# Reading a nanobody interface, residue by residue

The target is a DUF3622 domain-containing protein from Alteromonadales, possibly a single domain of it.

Target sequence: MAQEKKFDYKVIQDGEKWHAEITRRVSARKTSVSKRKKGFESQEAAQQWGKEQLEVFLQNLQERNKRKADKRVVRNELEAKAAEKEEEYKAKRLAARLAAEEDQEQDEE

Starting nanobody, numbered sequentially along the chain: QVQLQESGGGLVQAGGSLTLSCAVSGLTFSEYSMGWFRQAPGKEREFVAAITAYGDDTYYTDSVKGRFTISRDNAKNTVFLQMNSLKPEDTAVYYCAADRLSIDGDISDEENYDYWGQGTQVTVSS

The predicted pose of the binder on its target:
């Protein structure tokens, strides 16, 4: 996948201090900031925070995506059961209509 | 305990304006993207507008572009929706919501929002 680094971190110097950001690519030319922390005394501290928090962020995203997928499975199952019941109802009504038509023909004879 | 409380709803004539507010407590407000959704009677809840955690990016559904403006004040822990040129079809209960991941690519999907307010009624008469 050409865009596997959709989320990343970067470190930015701000005077004598540093800050770190978790970023998201919005388009080929635009990124947005999902999380930021300022006031690190060193580049290394900011980098460590960025690496760790990106992993936490991605884990939280995976958990959100699983919750959404689980809800979709339940919804699809309910829809499938509703469709099955509708087919059963239609078949039952057809059979009853055909049985009534056979009884009517028999009585006419 | 996270609480989102909408206010500013009411009855307004078509062409009028309202400002909705949503006061947020129990979270670090500056770290959340905020969204407004609405639900008209008999319809599914729909996305209206969103603003990212840092206030530089805003998103709107097509039917409100140019009429509605979302904004936030991190010092007051409040997100706003300025609604101008209101139409009867804007009549709905309006909900604010908070997204802790601030993923603007999915910002219109209500299932990405972790916390929700109770809603405020907006009624636009013709």
């Amino acid at each position: 996948m050409a865009q596997e680094k959709k989320f990343d971190y970067k470190v930015i110097q701000d005077g004598e201090k540093w800050h770190a950001e978790i970023t998201r690519r919005v388009s080929a030319r635009k990124t947005s900031v999902s999380k930021r922390k300022k006031g690190f005394e060193s580049q290394e501290a900011a980098q460590q925070w960025g690496k760790e928090q990106l992993e936490v962020f991605l884990q939280n995203l995976q958990e959100r995506n699983k919750r959404k997928a689980d809800k979709r499975v339940v919804r699809n199952e309910l829809e499938a059961k509703a469709a099955e019941k509708e087919e059963e109802y239609k078949a039952k009504r057809l059979a009853a209509r055909l049985a009534a038509e056979e009884d009517q023909e028999q009585d006419e004879e | 305990q996270v609480q989102l409380q909408e206010s500013g709803g009411g009855l307004v004539q078509a062409g009028g304006s309202l400002t909705l507010s949503c006061a947020v407590s129990g979270l670090t407000f500056s770290e959340y993207s905020m969204g407004w959704f609405r639900q008209a009677p008999g319809k599914e809840r729909e996305f209206v507008a969103a603003i990212t955690a840092y206030g530089d990016d805003t998103y709107y559904t097509d039917s409100v572009k140019g009429r509605f403006t979302i904004s936030r004040d991190n010092a007051k822990n409040t997100v706003f929706l300025q609604m101008n040129s209101l139409k009867p079809e804007d009549t709905a209960v309006y909900y604010c919501a908070a997204d802790r991941l601030s993923i603007d690519g999915d910002i219109s999907d209500e299932e990405n929002y972790d916390y929700w307010g109770q809603g405020t009624q907006v009624t636009v008469s013709s």

All structures and binding outcomes here come from computation, and none from measurement.

## The CDR3 flank and CDR2

The binder's D109, in CDR3, forms a salt bridge with target K68. What does the replacement D109N do?

It is predicted to diminish binding, and the starting design remains the incumbent, the best so far. The variant has no reliably modelled pose. Asparagine is about the size of aspartate but neutral, so the charge pairing probably matters.

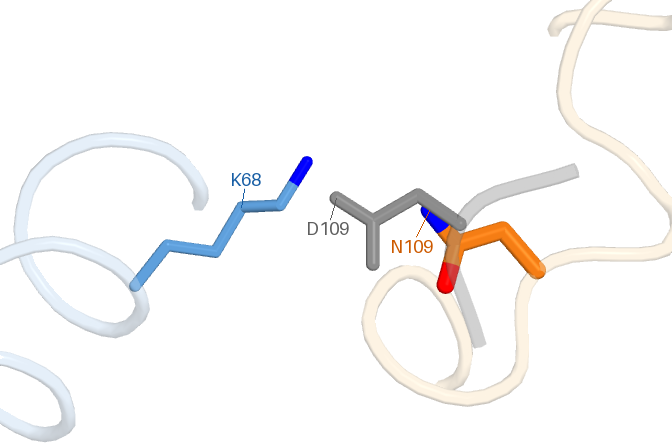
D109N near target K68, with the old side chain in gray, the new one in orange and target residues in blue. The close-ups each come from a single predicted structure, whose polar contacts are dashed; some don't hold up in repeat predictions, and the text doesn't count them.

In CDR2, the binder's Y54 lies against target strand residues V33, S34, K35 and R36. How does Y54L compare?

Predicted binding is essentially unchanged, so the incumbent stays. Leucine touches only V33 and R36, while binder E31 gains a salt bridge to target K35 and binder R100 a hydrogen bond to target N60. These gains may offset the smaller footprint.

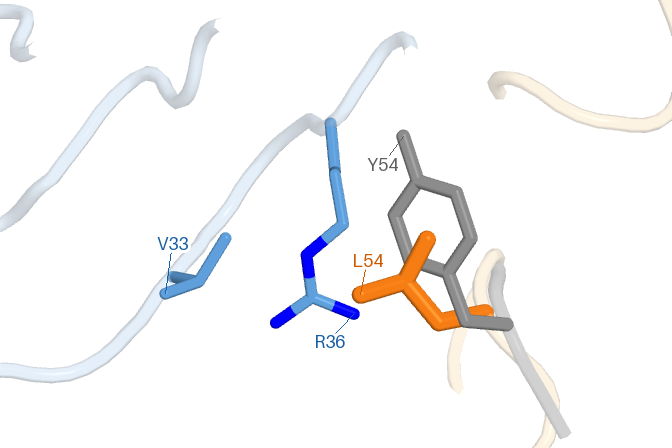
Y54L with target V33 and R36, the old binder laid onto the new pose.

## CDR3 against the target helix

Binder L101 rests on the target's helical F57, N60, L61 and R64. Binder N112 sits against target R64, hydrogen-bonding to its backbone and to K68. What follows from L101A together with N112D?

The result is a large predicted loss, and both replacements are dropped. The model cannot place this variant with confidence. Alanine removes most of a hydrophobic side chain and aspartate lacks asparagine's donor group, so either could be responsible.

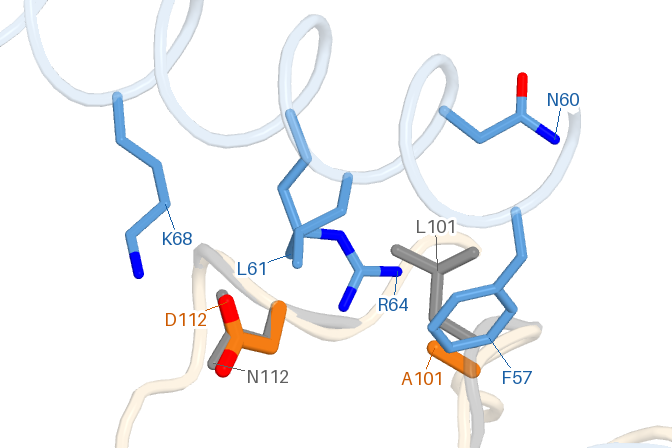
L101A and N112D, laid onto the earlier design's pose, with target F57, N60, L61, R64 and K68.

Binder I103 nestles among target F7, R24, F57 and L61, while N112 has its hydrogen bonds to target R64 and K68. How does the pairing of I103L and N112T fare?

The predicted effect is negative, and the incumbent stands. No dependable pose emerges. Leucine branches at a different carbon from isoleucine, and threonine has less reach than asparagine, but this round cannot separate their effects.

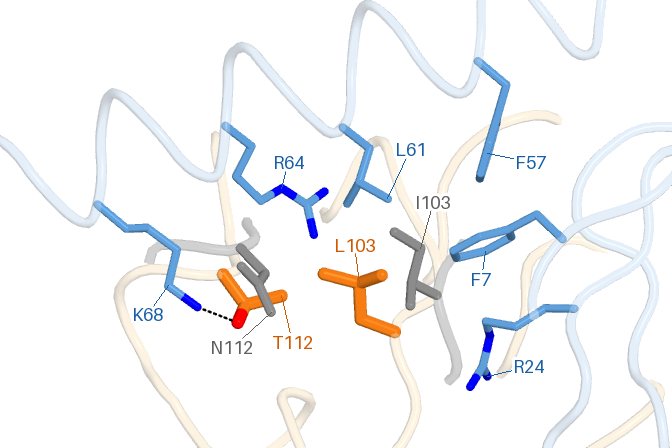
I103L and N112T with target F7, R24, F57, L61, R64 and K68.

Suppose the binder's L101, seated on target F57, N60, L61 and R64, is the only residue changed. What comes of L101Y?

Tyrosine is predicted to destabilize the complex and is not kept. Its contacts are uncertain, though a rigid ring tipped with a hydroxyl may fit poorly where leucine's compact branch sits.

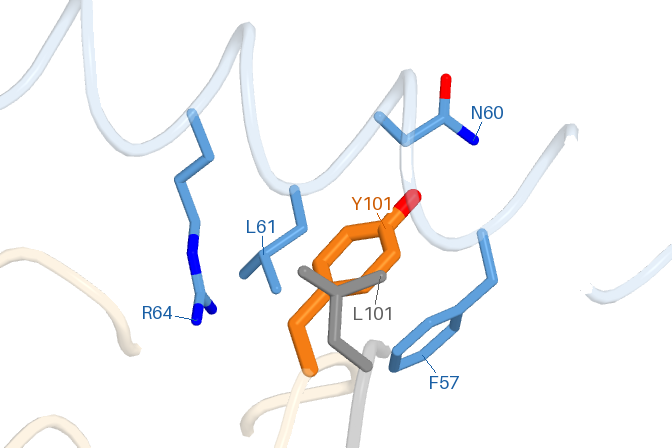
L101Y with target F57, N60, L61 and R64.

## The strand face and the helix face

Binder Y54 covers target V33 through R36, and its neighbor G55 has no consistent partner. What happens with Y54V and G55D together?

The pair is predicted to boost binding, and this design becomes the incumbent. V54 touches target V33 and K35, and D55 forms a salt bridge with R36. Binder D104 gains a backbone hydrogen bond to target R24, and binder D114 a salt bridge to target R67. Meanwhile, binder D57 loses its bridge to target K30, and binder S102 no longer presses against target S34. The new charge pair at R36 is a plausible contributor, but neither replacement is tested alone here.

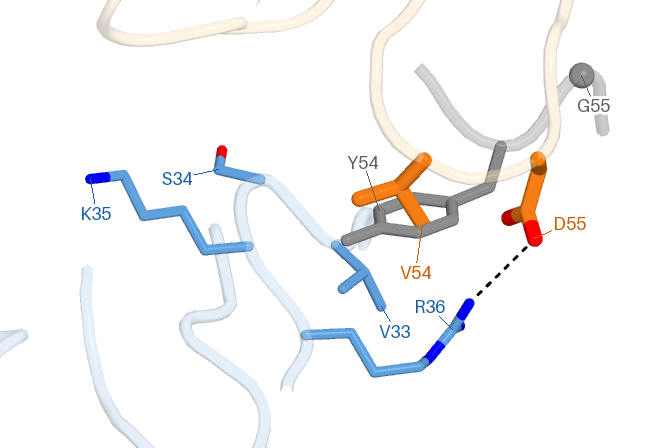
Y54V and G55D with target V33, S34, K35 and R36.

In this incumbent, binder L101 still meets target F57, N60, L61 and R64. What is the effect of L101T?

It is predicted to diminish binding sharply, so leucine stays. No pose can be trusted, but a shorter, partly polar side chain would probably leave the oily F57 and L61 poorly covered.

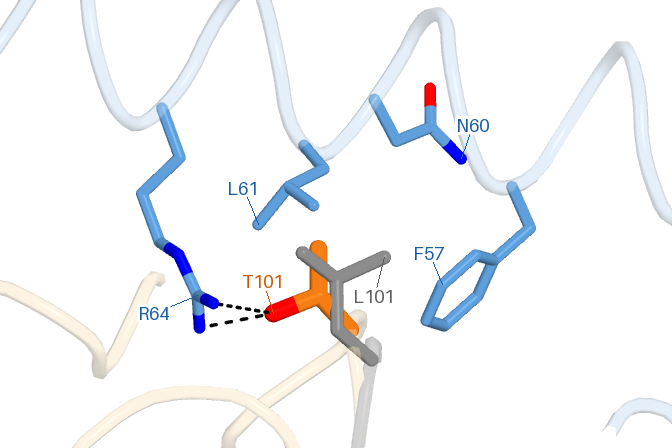
L101T with target F57, N60, L61 and R64.

The binder's N112 lies along target R64 and hydrogen-bonds to both R64 and K68. Where does N112P leave the design?

It brings a large predicted loss and is discarded, with the binding geometry unresolved. Proline has no side-chain amide and constrains the backbone, so it may both remove hydrogen bonds and bend CDR3.

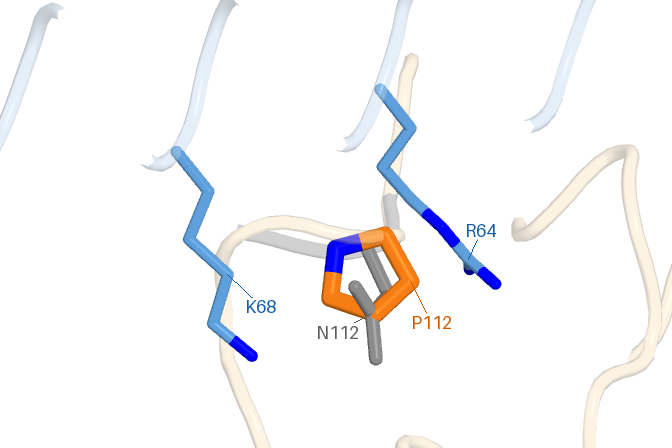
N112P with target R64 and K68.

Asparagine resembles leucine in outline but ends in an amide. How does L101N perform at the binder position facing target F57, N60, L61 and R64?

The predicted effect is strongly negative, and the incumbent is retained. The model finds no convincing placement. A similar outline seems insufficient, probably because burying an amide against hydrophobic residues costs it its hydrogen bonds to water.

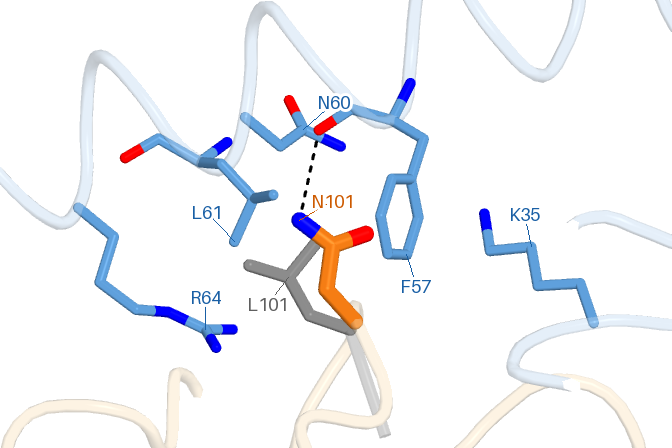
L101N with target K35, F57, N60, L61 and R64.

Binder D55 pairs with the positive charge of target R36. What does D55W do there?

A predicted loss follows, and aspartate is kept. Tryptophan only grazes target V33 and R36, apparently giving up the salt bridge for little packing in return.

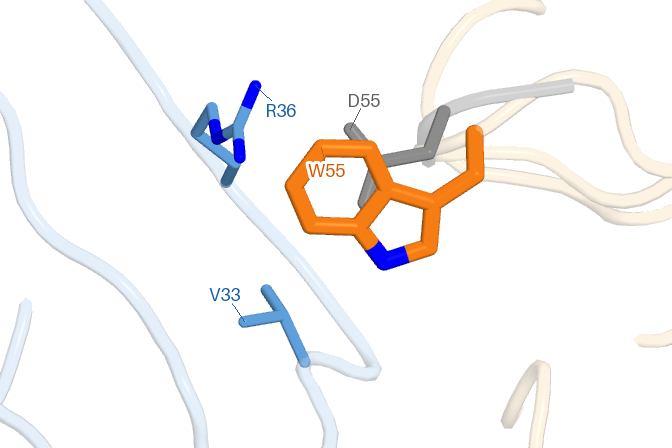
D55W with target V33 and R36.

The binder's R100, in CDR3, leans on target N60. What results from R100W?

This replacement is predicted to stabilize the complex and joins V54 and D55 in the incumbent. W100 lies against target K35, Q53, F57 and N60 and makes a backbone hydrogen bond with K35. Partners shift around target R64: binder D106 gains a salt bridge, binder D99 and D114 lose theirs, and binder N112 trades its backbone hydrogen bond for another hydrogen bond to the same arginine. The broad ring probably helps by spanning strand and helix, and removing a positive charge may also suit this basic surface.

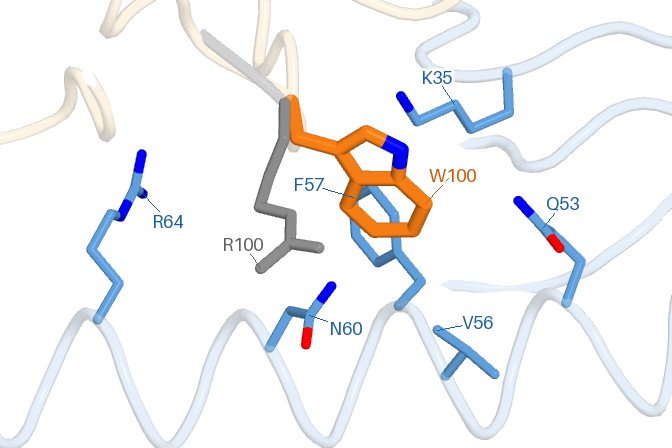
R100W with target K35, Q53, V56, F57, N60 and R64.

## The CDR3 core and its neighboring loops

Binder S102 makes a backbone hydrogen bond with target S34, and binder I103 now touches target F7, R24 and F57. How do S102T and I103F fare together?

They are predicted to destabilize the complex severely, and neither is carried forward. T102 merely brushes S34, although F103 keeps isoleucine's partners and adds target L61. The salt bridge to target R64 passes from binder D106 to D99. Added bulk may push the loop off the strand, but the blame cannot be assigned to one replacement.

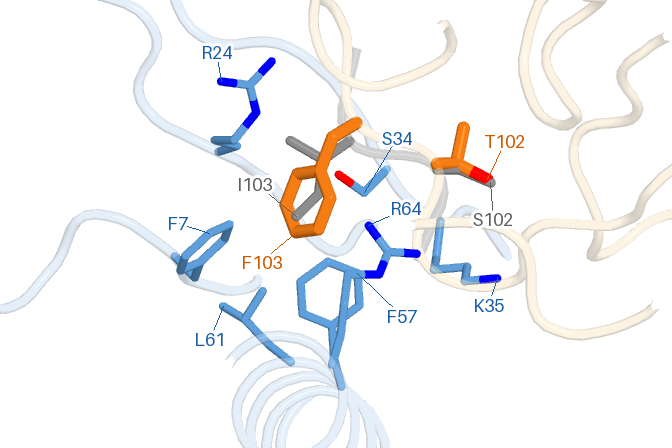
S102T and I103F with target F7, R24, S34, K35, F57, L61 and R64.

Phenylalanine offers a ring with no hydroxyl. What does L101F do where the binder's leucine contacts target F57, N60, L61 and R64?

The predicted loss is large, and the incumbent holds. F101 touches the same residues, and binder D99 regains its bridge to target R64. However, backbone hydrogen bonds vanish between binder S102 and target S34, and between binder E111 and target R67. The ring probably displaces the loop, which suggests that this position needs leucine's shape as well as its hydrophobicity.

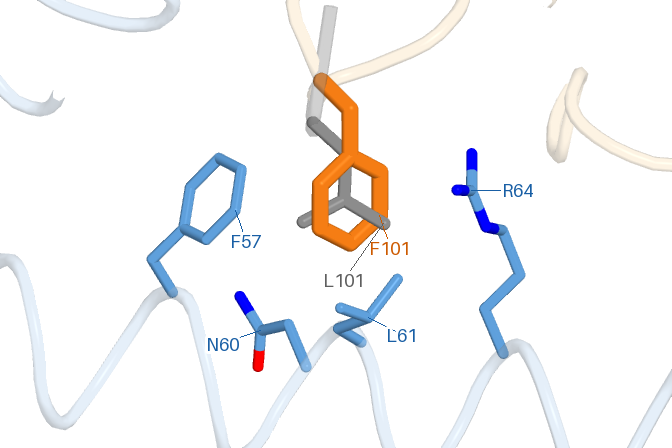
L101F with target F57, N60, L61 and R64.

In the current model, binder V54 lies along target V33, S34, K35 and R36. What is the outcome of V54L?

Leucine is predicted to diminish binding greatly, leaving no credible pose, so valine stays. Yet leucine was as good as tyrosine in the starting design. With binder D55 and W100 now present, the loop may sit in a way that leaves less room, though the contacts do not establish this.

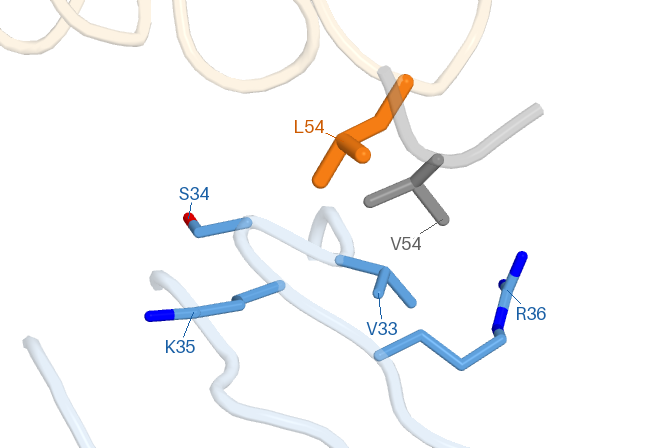
V54L with target V33, S34, K35 and R36.

In CDR1, the binder's E31 has a backbone hydrogen bond with target K35. What does E31L change?

The predicted effect is strongly negative, and the replacement is rejected. The variant's placement is uncertain, and a backbone bond alone does not explain the result. Glutamate's charge may be useful near target K35 and R36.

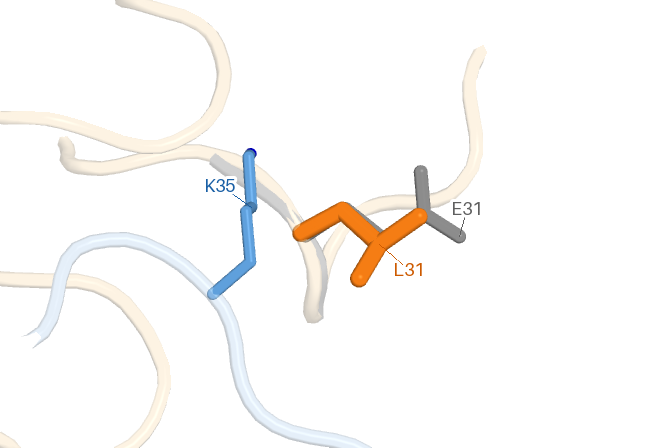
E31L, laid onto the earlier design's pose, with target K35.

## CDR3 along the helix and at its core

Binder D106 forms a salt bridge with target R64. What comes of lengthening it by a methylene group, with D106E?

There is a predicted gain, and E106 enters the incumbent. The salt bridge to R64 persists, so the contacts alone do not account for the difference. The longer side chain may reach the arginine with less strain.

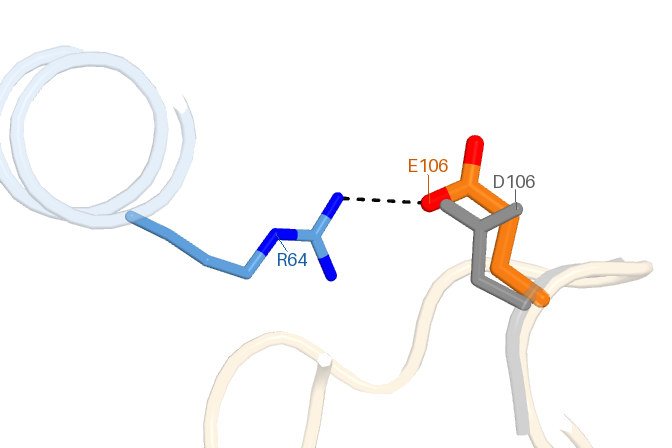
D106E with target R64.

Binder E111 has a backbone hydrogen bond with target R67, rests against K68 and forms a salt bridge with R75. How does E111W fare?

It is predicted to destabilize the complex badly and is set aside. No firm pose is obtained. Tryptophan cannot form the salt bridge, and its bulk probably suits this charged stretch of helix poorly.

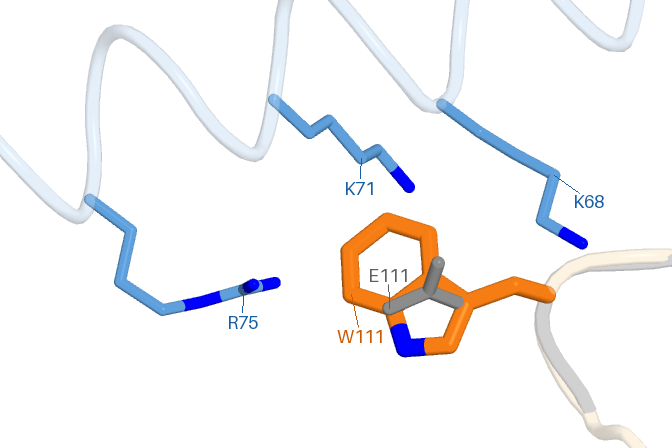
E111W, laid onto the earlier design's pose, with target K68, K71 and R75.

The binder's I103 now sits against target F7 and F57. What is the effect of trimming a methyl group, with I103V?

The replacement is predicted to diminish binding, so isoleucine remains. V103 touches target F7 and R24 but no longer F57, and binder W100 loses contact with target Q53. Valine seems too short to span the aromatic residues.

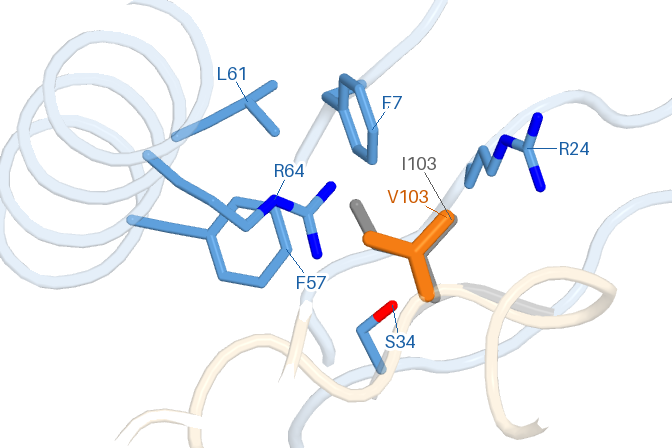
I103V with target F7, R24, S34, F57, L61 and R64.

## The whole interface

The best design carries Y54V, G55D, R100W and D106E. Its modelled interface is confident, and it is predicted to bind far better than the starting nanobody.

Final sequence: QVQLQESGGGLVQAGGSLTLSCAVSGLTFSEYSMGWFRQAPGKEREFVAAITAVDDDTYYTDSVKGRFTISRDNAKNTVFLQMNSLKPEDTAVYYCAADWLSIDGEISDEENYDYWGQGTQVTVSS

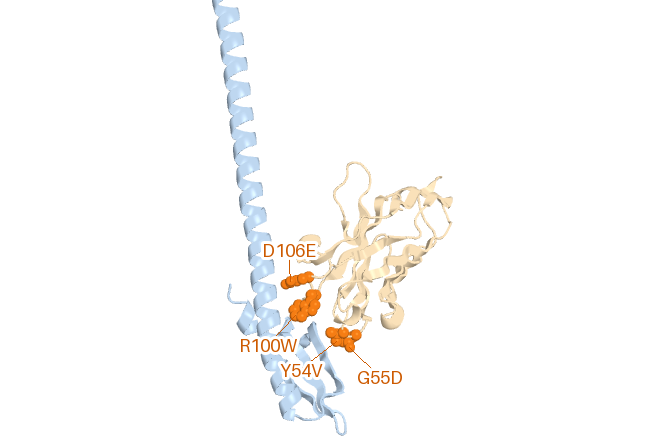
The final complex, with the target in pale blue, the binder in pale orange and the side chains that differ from the start as orange spheres.

The predictions favor a closely fitted hydrophobic core in the binder's CDR3. W100 spans the target's strand and helix, L101 covers target F57 and L61, and I103 reaches target F7 and F57. Smaller, polar and aromatic alternatives at 101 all fare worse, and valine is less suitable at 103. Binder S102 and N112 supply hydrogen bonds to target S34 and to R64 and K68, respectively, while compact V54 suits the strand in this design.

Around that core, the predictions favor acidic binder residues facing the target's basic ones: D55 at R36, E106 at R64, D109 at K68 and E111 at R75, with E31 near K35. Binder D104 also pairs with target K30, though it is never varied. The changes to avoid, by these predictions, are trading those acids for neutral or bulky groups, putting proline at 112, and enlarging 102 and 103 together.